# Shaping a nanobody against a cupin domain

The surface that this nanobody covers is a patchwork of strands and loops on a cupin type-2 domain-containing protein from Actinomycetota. The strands supply a cluster of aromatic and aliphatic side chains, as well as a separate, more polar patch. The loops add charged groups and exposed backbone that can form hydrogen bonds.

Target sequence: MQVLSSAGRFAPPDPGEGRRYTEELRVPDLSVGTYCIPVGGEDTQSPHTEDEVYVVAAGRARLTAESGTVDVGPGSVVFVPAGEEHRFTDITEDLTVLVFFGPAEYTRRDA

Starting nanobody (VHH): EVQLVESGGGLVQPGGSLRLSCAASRNNLEFYNMYWVRQAPGKGLEWVSEIHPSGGTPKYPDSVKGRFTISRDNAKNTLYLQMNSLRPEDTAVYYCAAPKGDMGQRTLSDLEYRGQGTLVTVSS

Co-folded model of the target and the binder:
Amino acid sequence: MQVLSSAGRFAPPDPGEGRRYTEELRVPDLSVGTYCIPVGGEDTQSPHTEDEVYVVAAGRARLTAESGTVDVGPGSVVFVPAGEEHRFTDITEDLTVLVFFGPAEYTRRDA
Amino acid sequence: EVQLVESGGGLVQPGGSLRLSCAASRNNLEFYNMYWVRQAPGKGLEWVSEIHPSGGTPKYPDSVKGRFTISRDNAKNTLYLQMNSLRPEDTAVYYCAAPKGDMGQRTLSDLEYRGQGTLVTVSS
């Protein structure tokens, strides 16, 4: 059993960056990280080759995707299938998101 | 898959200008942080500019700052690079690029989506 004590906690981006992603767990079937976007920041991610689940730990924003746009806040849970184009937009409170990839991020990048 | 096509390259004299275009045929560029990179003869890839999906404050290395301007038109699904005051050292194949599946702090070497490139030659 591993406790991911830093997961789900806001950490500001480095100077000149609009977001921060920190991977806290990596095993073959799963990776977990924390994605932080402050107010005034930008979601610069690109669509992933793995399925992912977002759990919003703190903050408020919209999640804009091919399939639609939803408001997100603390407790929101969103599934994004592999390859679906999406980004967080309209960040009105510093956003902290737990990100779960299945399988681990980058596993299917070359498949 | 992301499919990108660059155009607008050519031969130009020093001090001249060119506008490069990048079109996506299978993707909505409004979901991507986009880059221009270049490869001069005998050299590796060099980052030239970066623009966020919102079109916010673009980033440039000192070698092109003040001369090059990146922009995007999400309605036309197109990325642009305006190159002014061109110099012989700007001679390169220019690529538009995007990272594949990136949440982390990856380097420009992780820009896996690129087109075939467009050649810019700056000479008398």

All structures and binding outcomes here are computed predictions, and none comes from an experiment. Residues are numbered sequentially along each chain, without an antibody numbering scheme. Each design mutates the template, meaning the best sequence so far, in one or more of its binding loops: CDR1, CDR2 and CDR3.

## CDR1 and the surface around target Glu85

The first design carries Asn28Asp. Of the template and this variant, the better predicted binder is the template. Binder Asn28 hydrogen-bonds through its backbone to target Glu85, whereas the variant cannot be placed reliably on the target. Aspartate has the same backbone and nearly the same shape, so the likely difficulty is its negative charge near the glutamate.

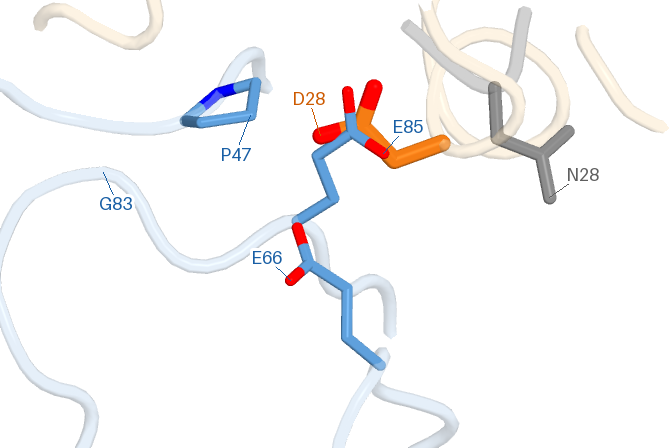
Asn28Asp is overlaid on the template's pose near target Glu66 and Glu85, with the old side chain gray, the new one orange and target residues blue. Dashes in these pictures mark polar contacts in a single prediction; the text counts only contacts that most of the models share.

Phe31Leu lowers the predicted affinity. In the template, the phenylalanine ring lies against target Thr64, Ala65, Glu85, His86 and Arg87. With leucine, no dependable binding arrangement emerges. Leucine is hydrophobic too, which suggests that this patch needs the breadth and flatness of a ring as well as a nonpolar partner.

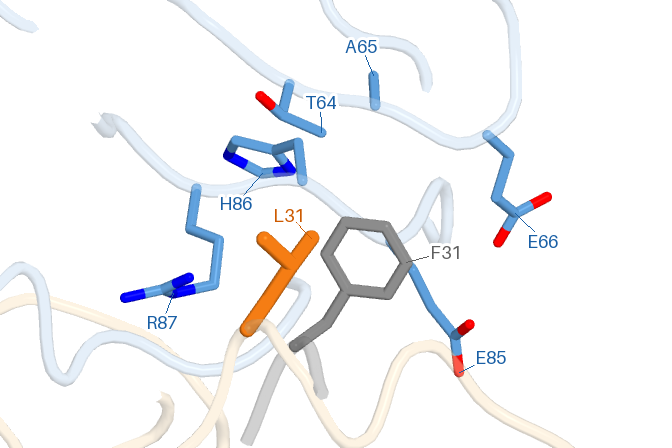
Phe31Leu is overlaid on the template's pose beside target Thr64, Ala65, Glu85, His86 and Arg87.

The affinity computed for Tyr32Gly + Pro99Leu trails that of the template. Binder Tyr32 rests against target Ser46, Pro47 and Glu85 and hydrogen-bonds to the glutamate, while the backbone of Pro99 in CDR3 bonds to target Ser46. The variant's placement is uncertain. Losing the tyrosine ring or the stiffness of proline could each be costly, and this design cannot separate them.

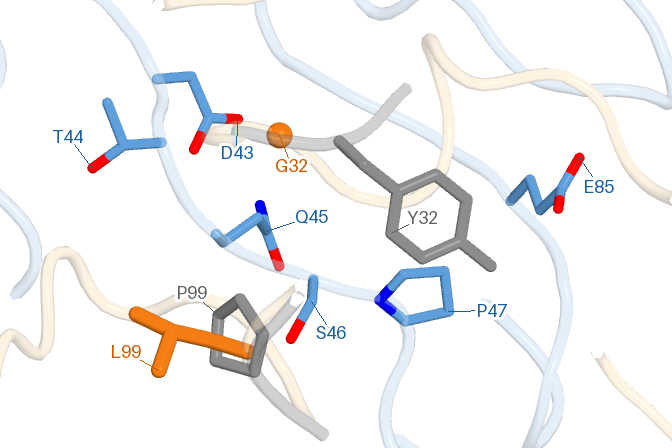
Tyr32Gly + Pro99Leu is overlaid on the template's pose near target Ser46, Pro47 and Glu85.

## CDR3 and the aromatic cluster

Between the template and Pro53Gly + Met103Tyr, the template is expected to bind better. Pro53 in CDR2 leans on target Arg87, and Met103 in CDR3 nestles among target Tyr21, Tyr35, Gln45, His48 and Phe101. The variant yields no trustworthy complex. A rigid tyrosine may fit poorly where methionine can bend, or glycine may loosen CDR2.

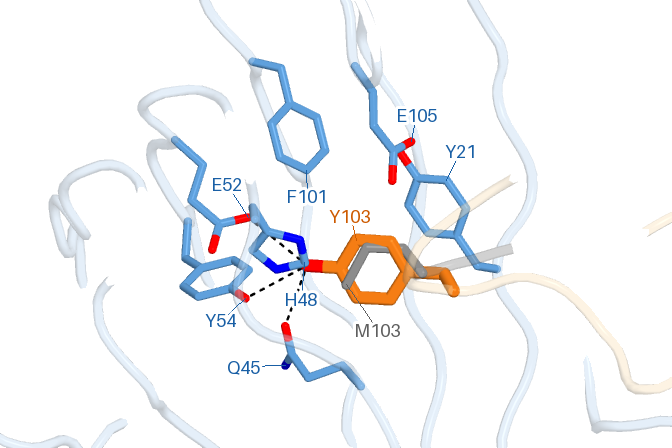
Met103Tyr is shown with target Tyr21, Gln45, His48, Tyr54 and Phe101.

Asp102Gly raises the predicted affinity by a large margin. Binder Asp102 hydrogen-bonds to target Ser46 using only its backbone. Glycine gives up that bonding and merely brushes target Gln45, Ser46, Glu105 and Tyr106, while binder Pro53 gains contact with target Glu42.

These contacts alone do not explain so large a gain. Plausibly, it helps to remove a negative charge near target Glu105, or glycine permits a backbone turn that seats the neighboring Met103 better. This design becomes the template.

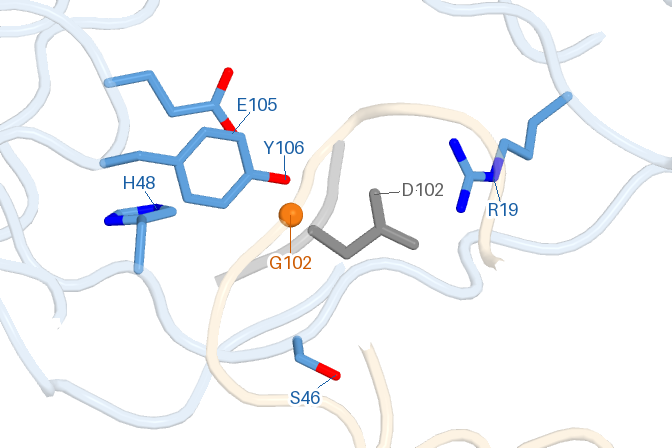
Asp102Gly is shown with target Arg19, Ser46, Glu105 and Tyr106.

The modelled affinity of Lys100Leu + Met103Glu falls far below that of the new template. There, binder Lys100 lies along target Thr49 and Arg109 and bonds to the arginine's backbone. Binder Met103 contacts target Tyr21, Tyr35, Gln45, Val99 and Phe101, with its backbone bonded to target Arg19 and Glu105. The variant has no well-defined placement. Burying a carboxylate among largely nonpolar groups is probably expensive, although leucine also lacks the lysine's bonding amino group.

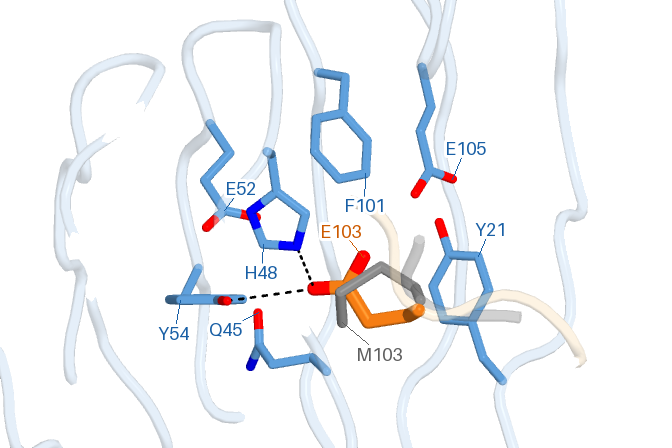
Met103Glu is shown with target Tyr21, His48, Glu52, Phe101 and Glu105.

Of the template and Tyr32Ser + Gly101Tyr, the better predicted binder is the template, by far. Binder Tyr32 contacts target Pro47 and Glu85, and binder Gly101 bonds backbone to backbone with the same proline. The variant's contacts cannot be assigned with confidence. Serine may be too short to replace the ring, and a bulky residue at binder position 101 may hold the backbones apart.

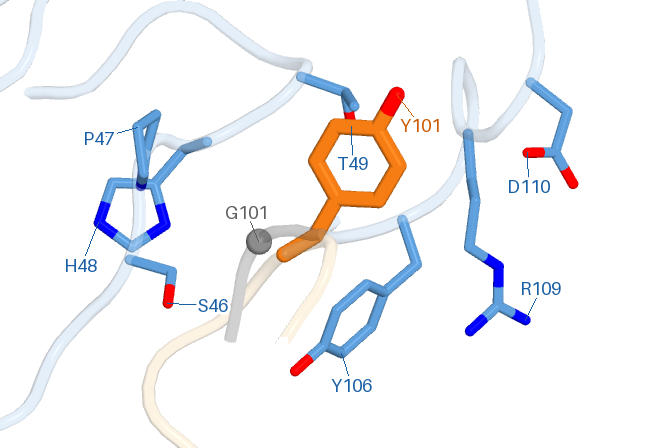
Gly101Tyr is shown with target Ser46, Pro47, His48, Thr49 and Tyr106.

## The CDR2 and CDR1 contacts

Lys59His leaves the predicted affinity about the same. The binder's lysine hydrogen-bonds to the backbone of target Gly16, which histidine only grazes. The bond apparently adds little, as is common when a flexible side chain can bond to water instead. The template keeps Lys59.

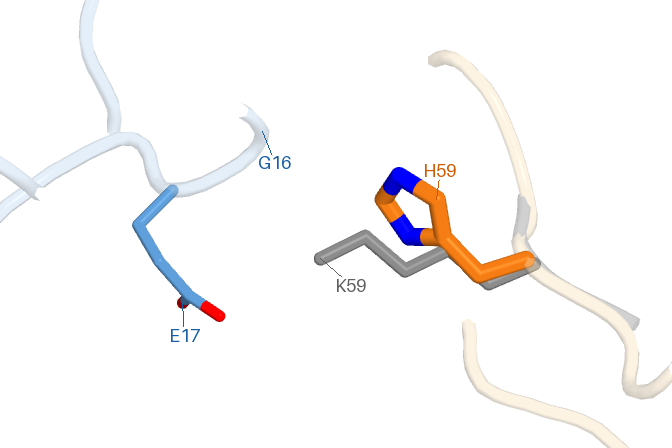
Lys59His is shown beside target Gly16 and Glu17.

The affinity expected from Phe31Thr is far below the template's. The ring that spans the target patch from Thr64 and Ala65 to Arg87 is gone, and the variant finds no convincing position. Threonine is small, branched and polar. Like the leucine result, this points to a need for broad surface coverage.

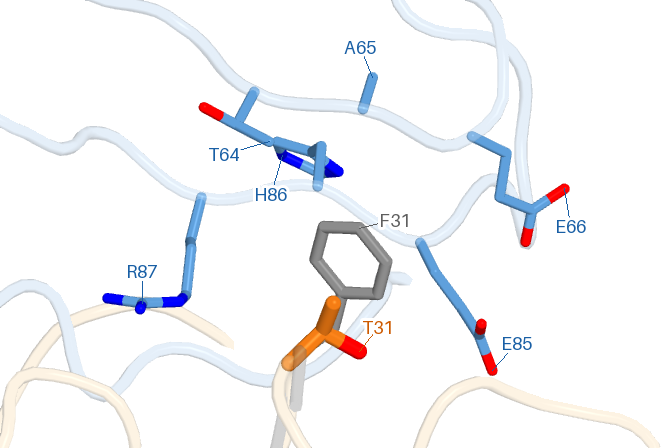
Phe31Thr is overlaid on the template's pose beside target Thr64, Ala65, Glu85, His86 and Arg87.

Between the template and His52Ser + Pro58Thr, the variant is predicted to bind better. Binder His52 presses against target Glu42 and Thr44 and hydrogen-bonds to the glutamate. Serine keeps a bond to it with less bulk, and binder Pro53 now reaches target Thr44, so CDR2 may be settling closer. Neither proline nor threonine at binder position 58 makes lasting contact, but an indirect contribution remains possible. Both mutations pass into the template.

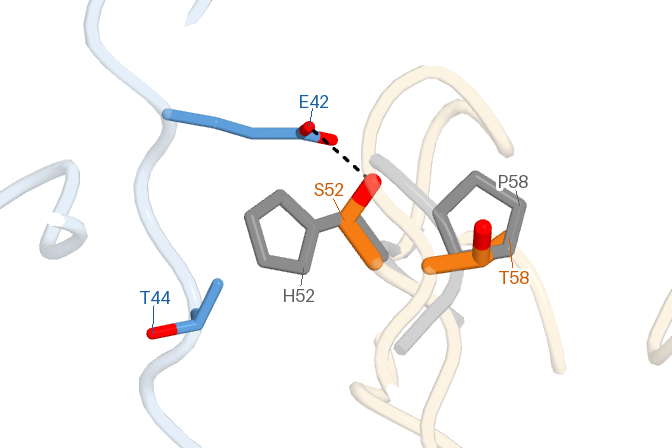
His52Ser + Pro58Thr is shown with target Glu42 and Thr44.

Phe31Val + Ser109Gly sharply lowers the computed affinity. Of the patch that phenylalanine covers, valine retains only target Glu85. Binder Tyr32 also loses its packing and hydrogen bond with that glutamate and picks up target Ser46. Binder position 109 skims target Arg109 both before and after. The contacts therefore implicate the lost ring, though the serine mutation is not tested alone.

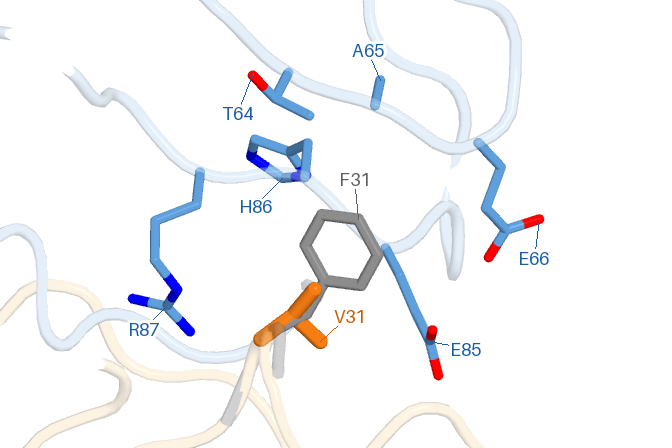
Phe31Val is shown with target Thr64, Ala65, Glu85, His86 and Arg87.

## The charged residues of CDR3

The affinity predicted for Glu112Gln exceeds that of the template. Binder Glu112 forms a salt bridge with target Arg109 but also sits near the negative target Asp110. Glutamine lies against the arginine without carrying a charge. Relief of repulsion seems to outweigh losing both the salt bridge and the bond from binder Lys100 to that arginine's backbone. A charged pair must be judged together with its neighbors. Gln112 joins the template.

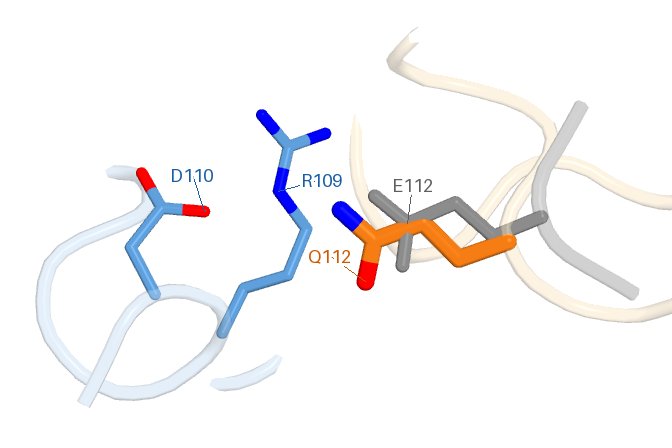
Glu112Gln is shown beside target Arg109 and Asp110.

Of the template and Arg106Ser, neither is clearly the better predicted binder. Binder Arg106 hydrogen-bonds to target Ser46 and the backbone of target Thr44, yet lies near the positive target Arg19. Serine makes no persistent contact. The lost bonds and the relieved repulsion may roughly cancel, and the template keeps its arginine.

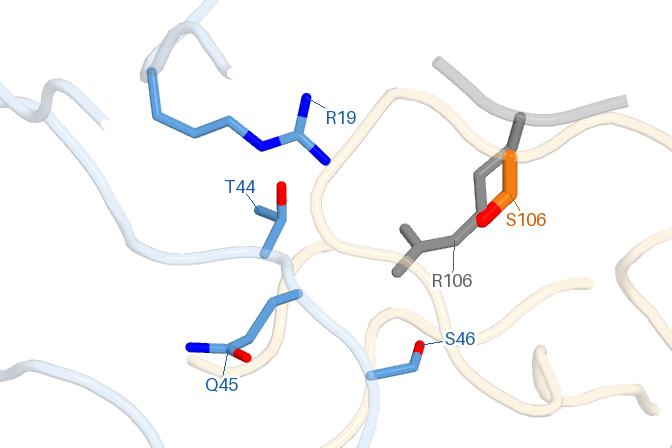
Arg106Ser is shown with target Arg19, Thr44, Gln45 and Ser46.

## Around the target loop from Glu42 to Thr49

Pro99Leu + Gly101Ala greatly reduces the modelled affinity. Leucine trades the proline's packing against target Ser46 for a backbone hydrogen bond. Alanine loses the glycine's backbone bond to target Pro47 and touches that loop only lightly. Binder Lys100 loses its contact with target Thr49 and its backbone bond to target Arg109, and binder Gly104 lets go of target Arg19. Such widespread changes suggest a reshaped CDR3, which either mutation could cause.

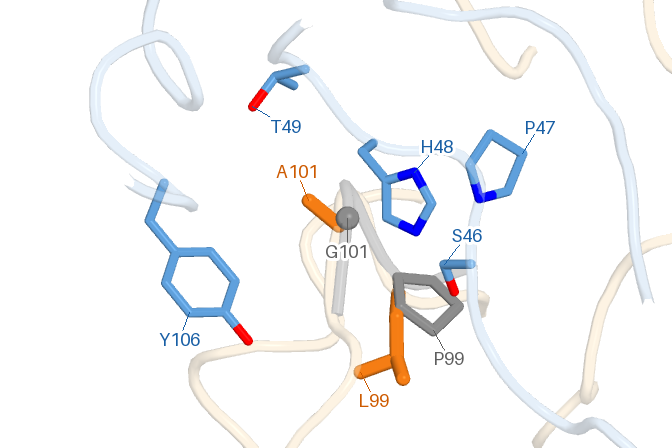
Pro99Leu + Gly101Ala is shown with target Ser46, Pro47, His48, Thr49 and Tyr106.

With Pro53Gly alone, predicted affinity trails the template's. Proline fits against target Glu42, Thr44 and Arg87, whereas glycine scarcely reaches the glutamate and arginine. Hydrogen bonds also rearrange: target Arg87, for example, exchanges binder Glu30 for binder Phe31 and Asn33. The new bonds apparently do not repay the loss of the proline's close fit or rigidity.

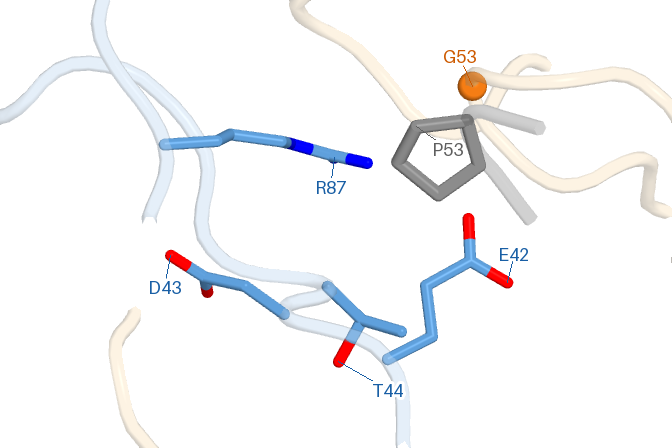
Pro53Gly is shown with target Glu42, Asp43, Thr44 and Arg87.

Between the template and Phe31Thr + Met103Phe, the template is expected to bind far better. Threonine makes only glancing contact with target Gln45, Glu85 and Arg87, and binder Asn28 loses its bond to that glutamate. Binder Phe103 keeps the methionine's packing partners and adds target His48, but lacks the backbone bonds to target Arg19 and Glu105. Because Phe31Thr alone is very damaging in an earlier template, this design says little about Met103Phe, except that it does not rescue the loss.

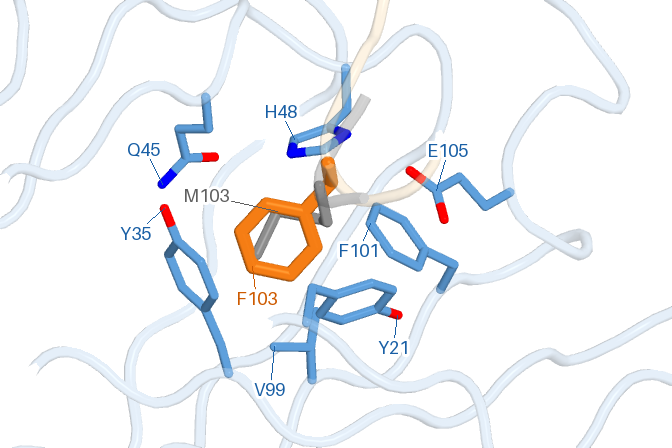
Met103Phe is shown among target Tyr21, Tyr35, Gln45, His48, Val99 and Phe101.

Pro53Lys + Gly104Tyr lowers the predicted affinity steeply. Lysine retains contact with target Thr44 and Arg87 and hydrogen-bonds to target Glu42, Asp43 and Gln45. Tyrosine meets target Tyr21 and Tyr106, and binder Glu30 gains a salt bridge with target Arg87. However, the backbone at binder positions 103 and 104 no longer bonds to target Arg19. Replacing a proline and a glycine may strain the loops more than the added contacts can repay, although the share of each mutation is unknown.

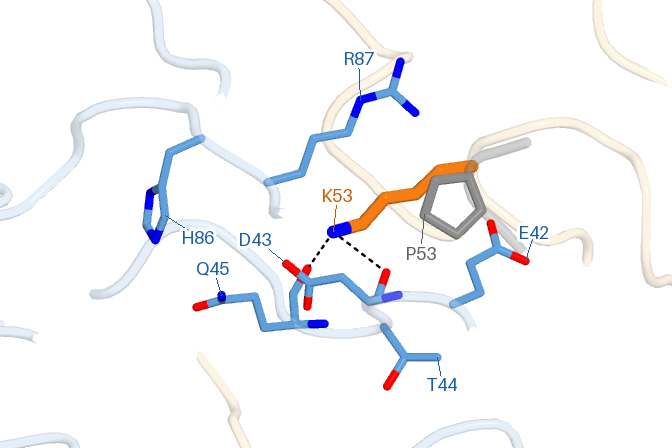
Pro53Lys is shown with target Glu42, Asp43, Thr44, Gln45 and Arg87.

## The interface as a whole

The best design carries His52Ser + Pro58Thr + Asp102Gly + Glu112Gln and is predicted to bind far better than the starting nanobody.

Final sequence: EVQLVESGGGLVQPGGSLRLSCAASRNNLEFYNMYWVRQAPGKGLEWVSEISPSGGTTKYPDSVKGRFTISRDNAKNTLYLQMNSLRPEDTAVYYCAAPKGGMGQRTLSDLQYRGQGTLVTVSS

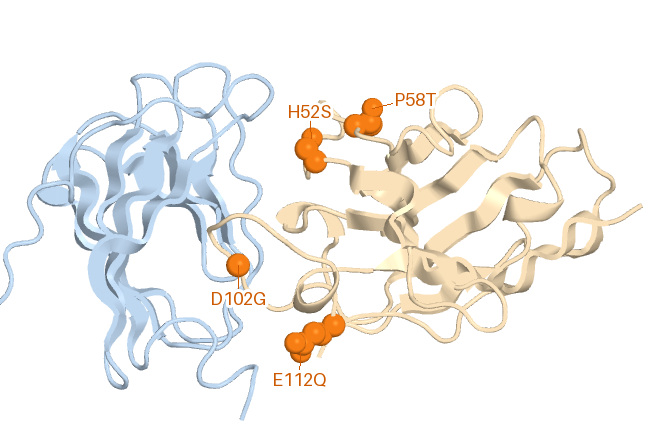
The whole final complex is shown with the target pale blue, the binder pale orange and the side chains that differ from the start as orange spheres.

The predictions favor a binder that covers both strand patches. An aromatic ring at binder position 31 has the firmest support, since it spans target Thr64, Ala65 and Glu85 through Arg87, and every design with a smaller residue there fares worse. Beside it, the binder's neutral Asn28 and aromatic Tyr32 engage target Glu85. The binder's flexible, nonpolar Met103 occupies the aromatic cluster, though the evidence for positions 32 and 103 comes only from paired mutations.

Along the target's loops, the predictions favor compact residues. In CDR2, these are Ser52, introduced with Thr58 and bonded to target Glu42, and the close-fitting Pro53. In CDR3, glycine is strongly preferred to aspartate at position 102, and Gly101 and Gly104 offer their backbones to target Pro47 and Arg19. Binder positions 59 and 106 tolerate the replacements tried.

The features to avoid, on these predictions, are a smaller side chain at binder position 31, probably added bulk at the CDR3 glycines, and negative charge near target Glu85, Glu105 or Asp110. At binder position 112, a neutral amide is favored even at the price of a salt bridge.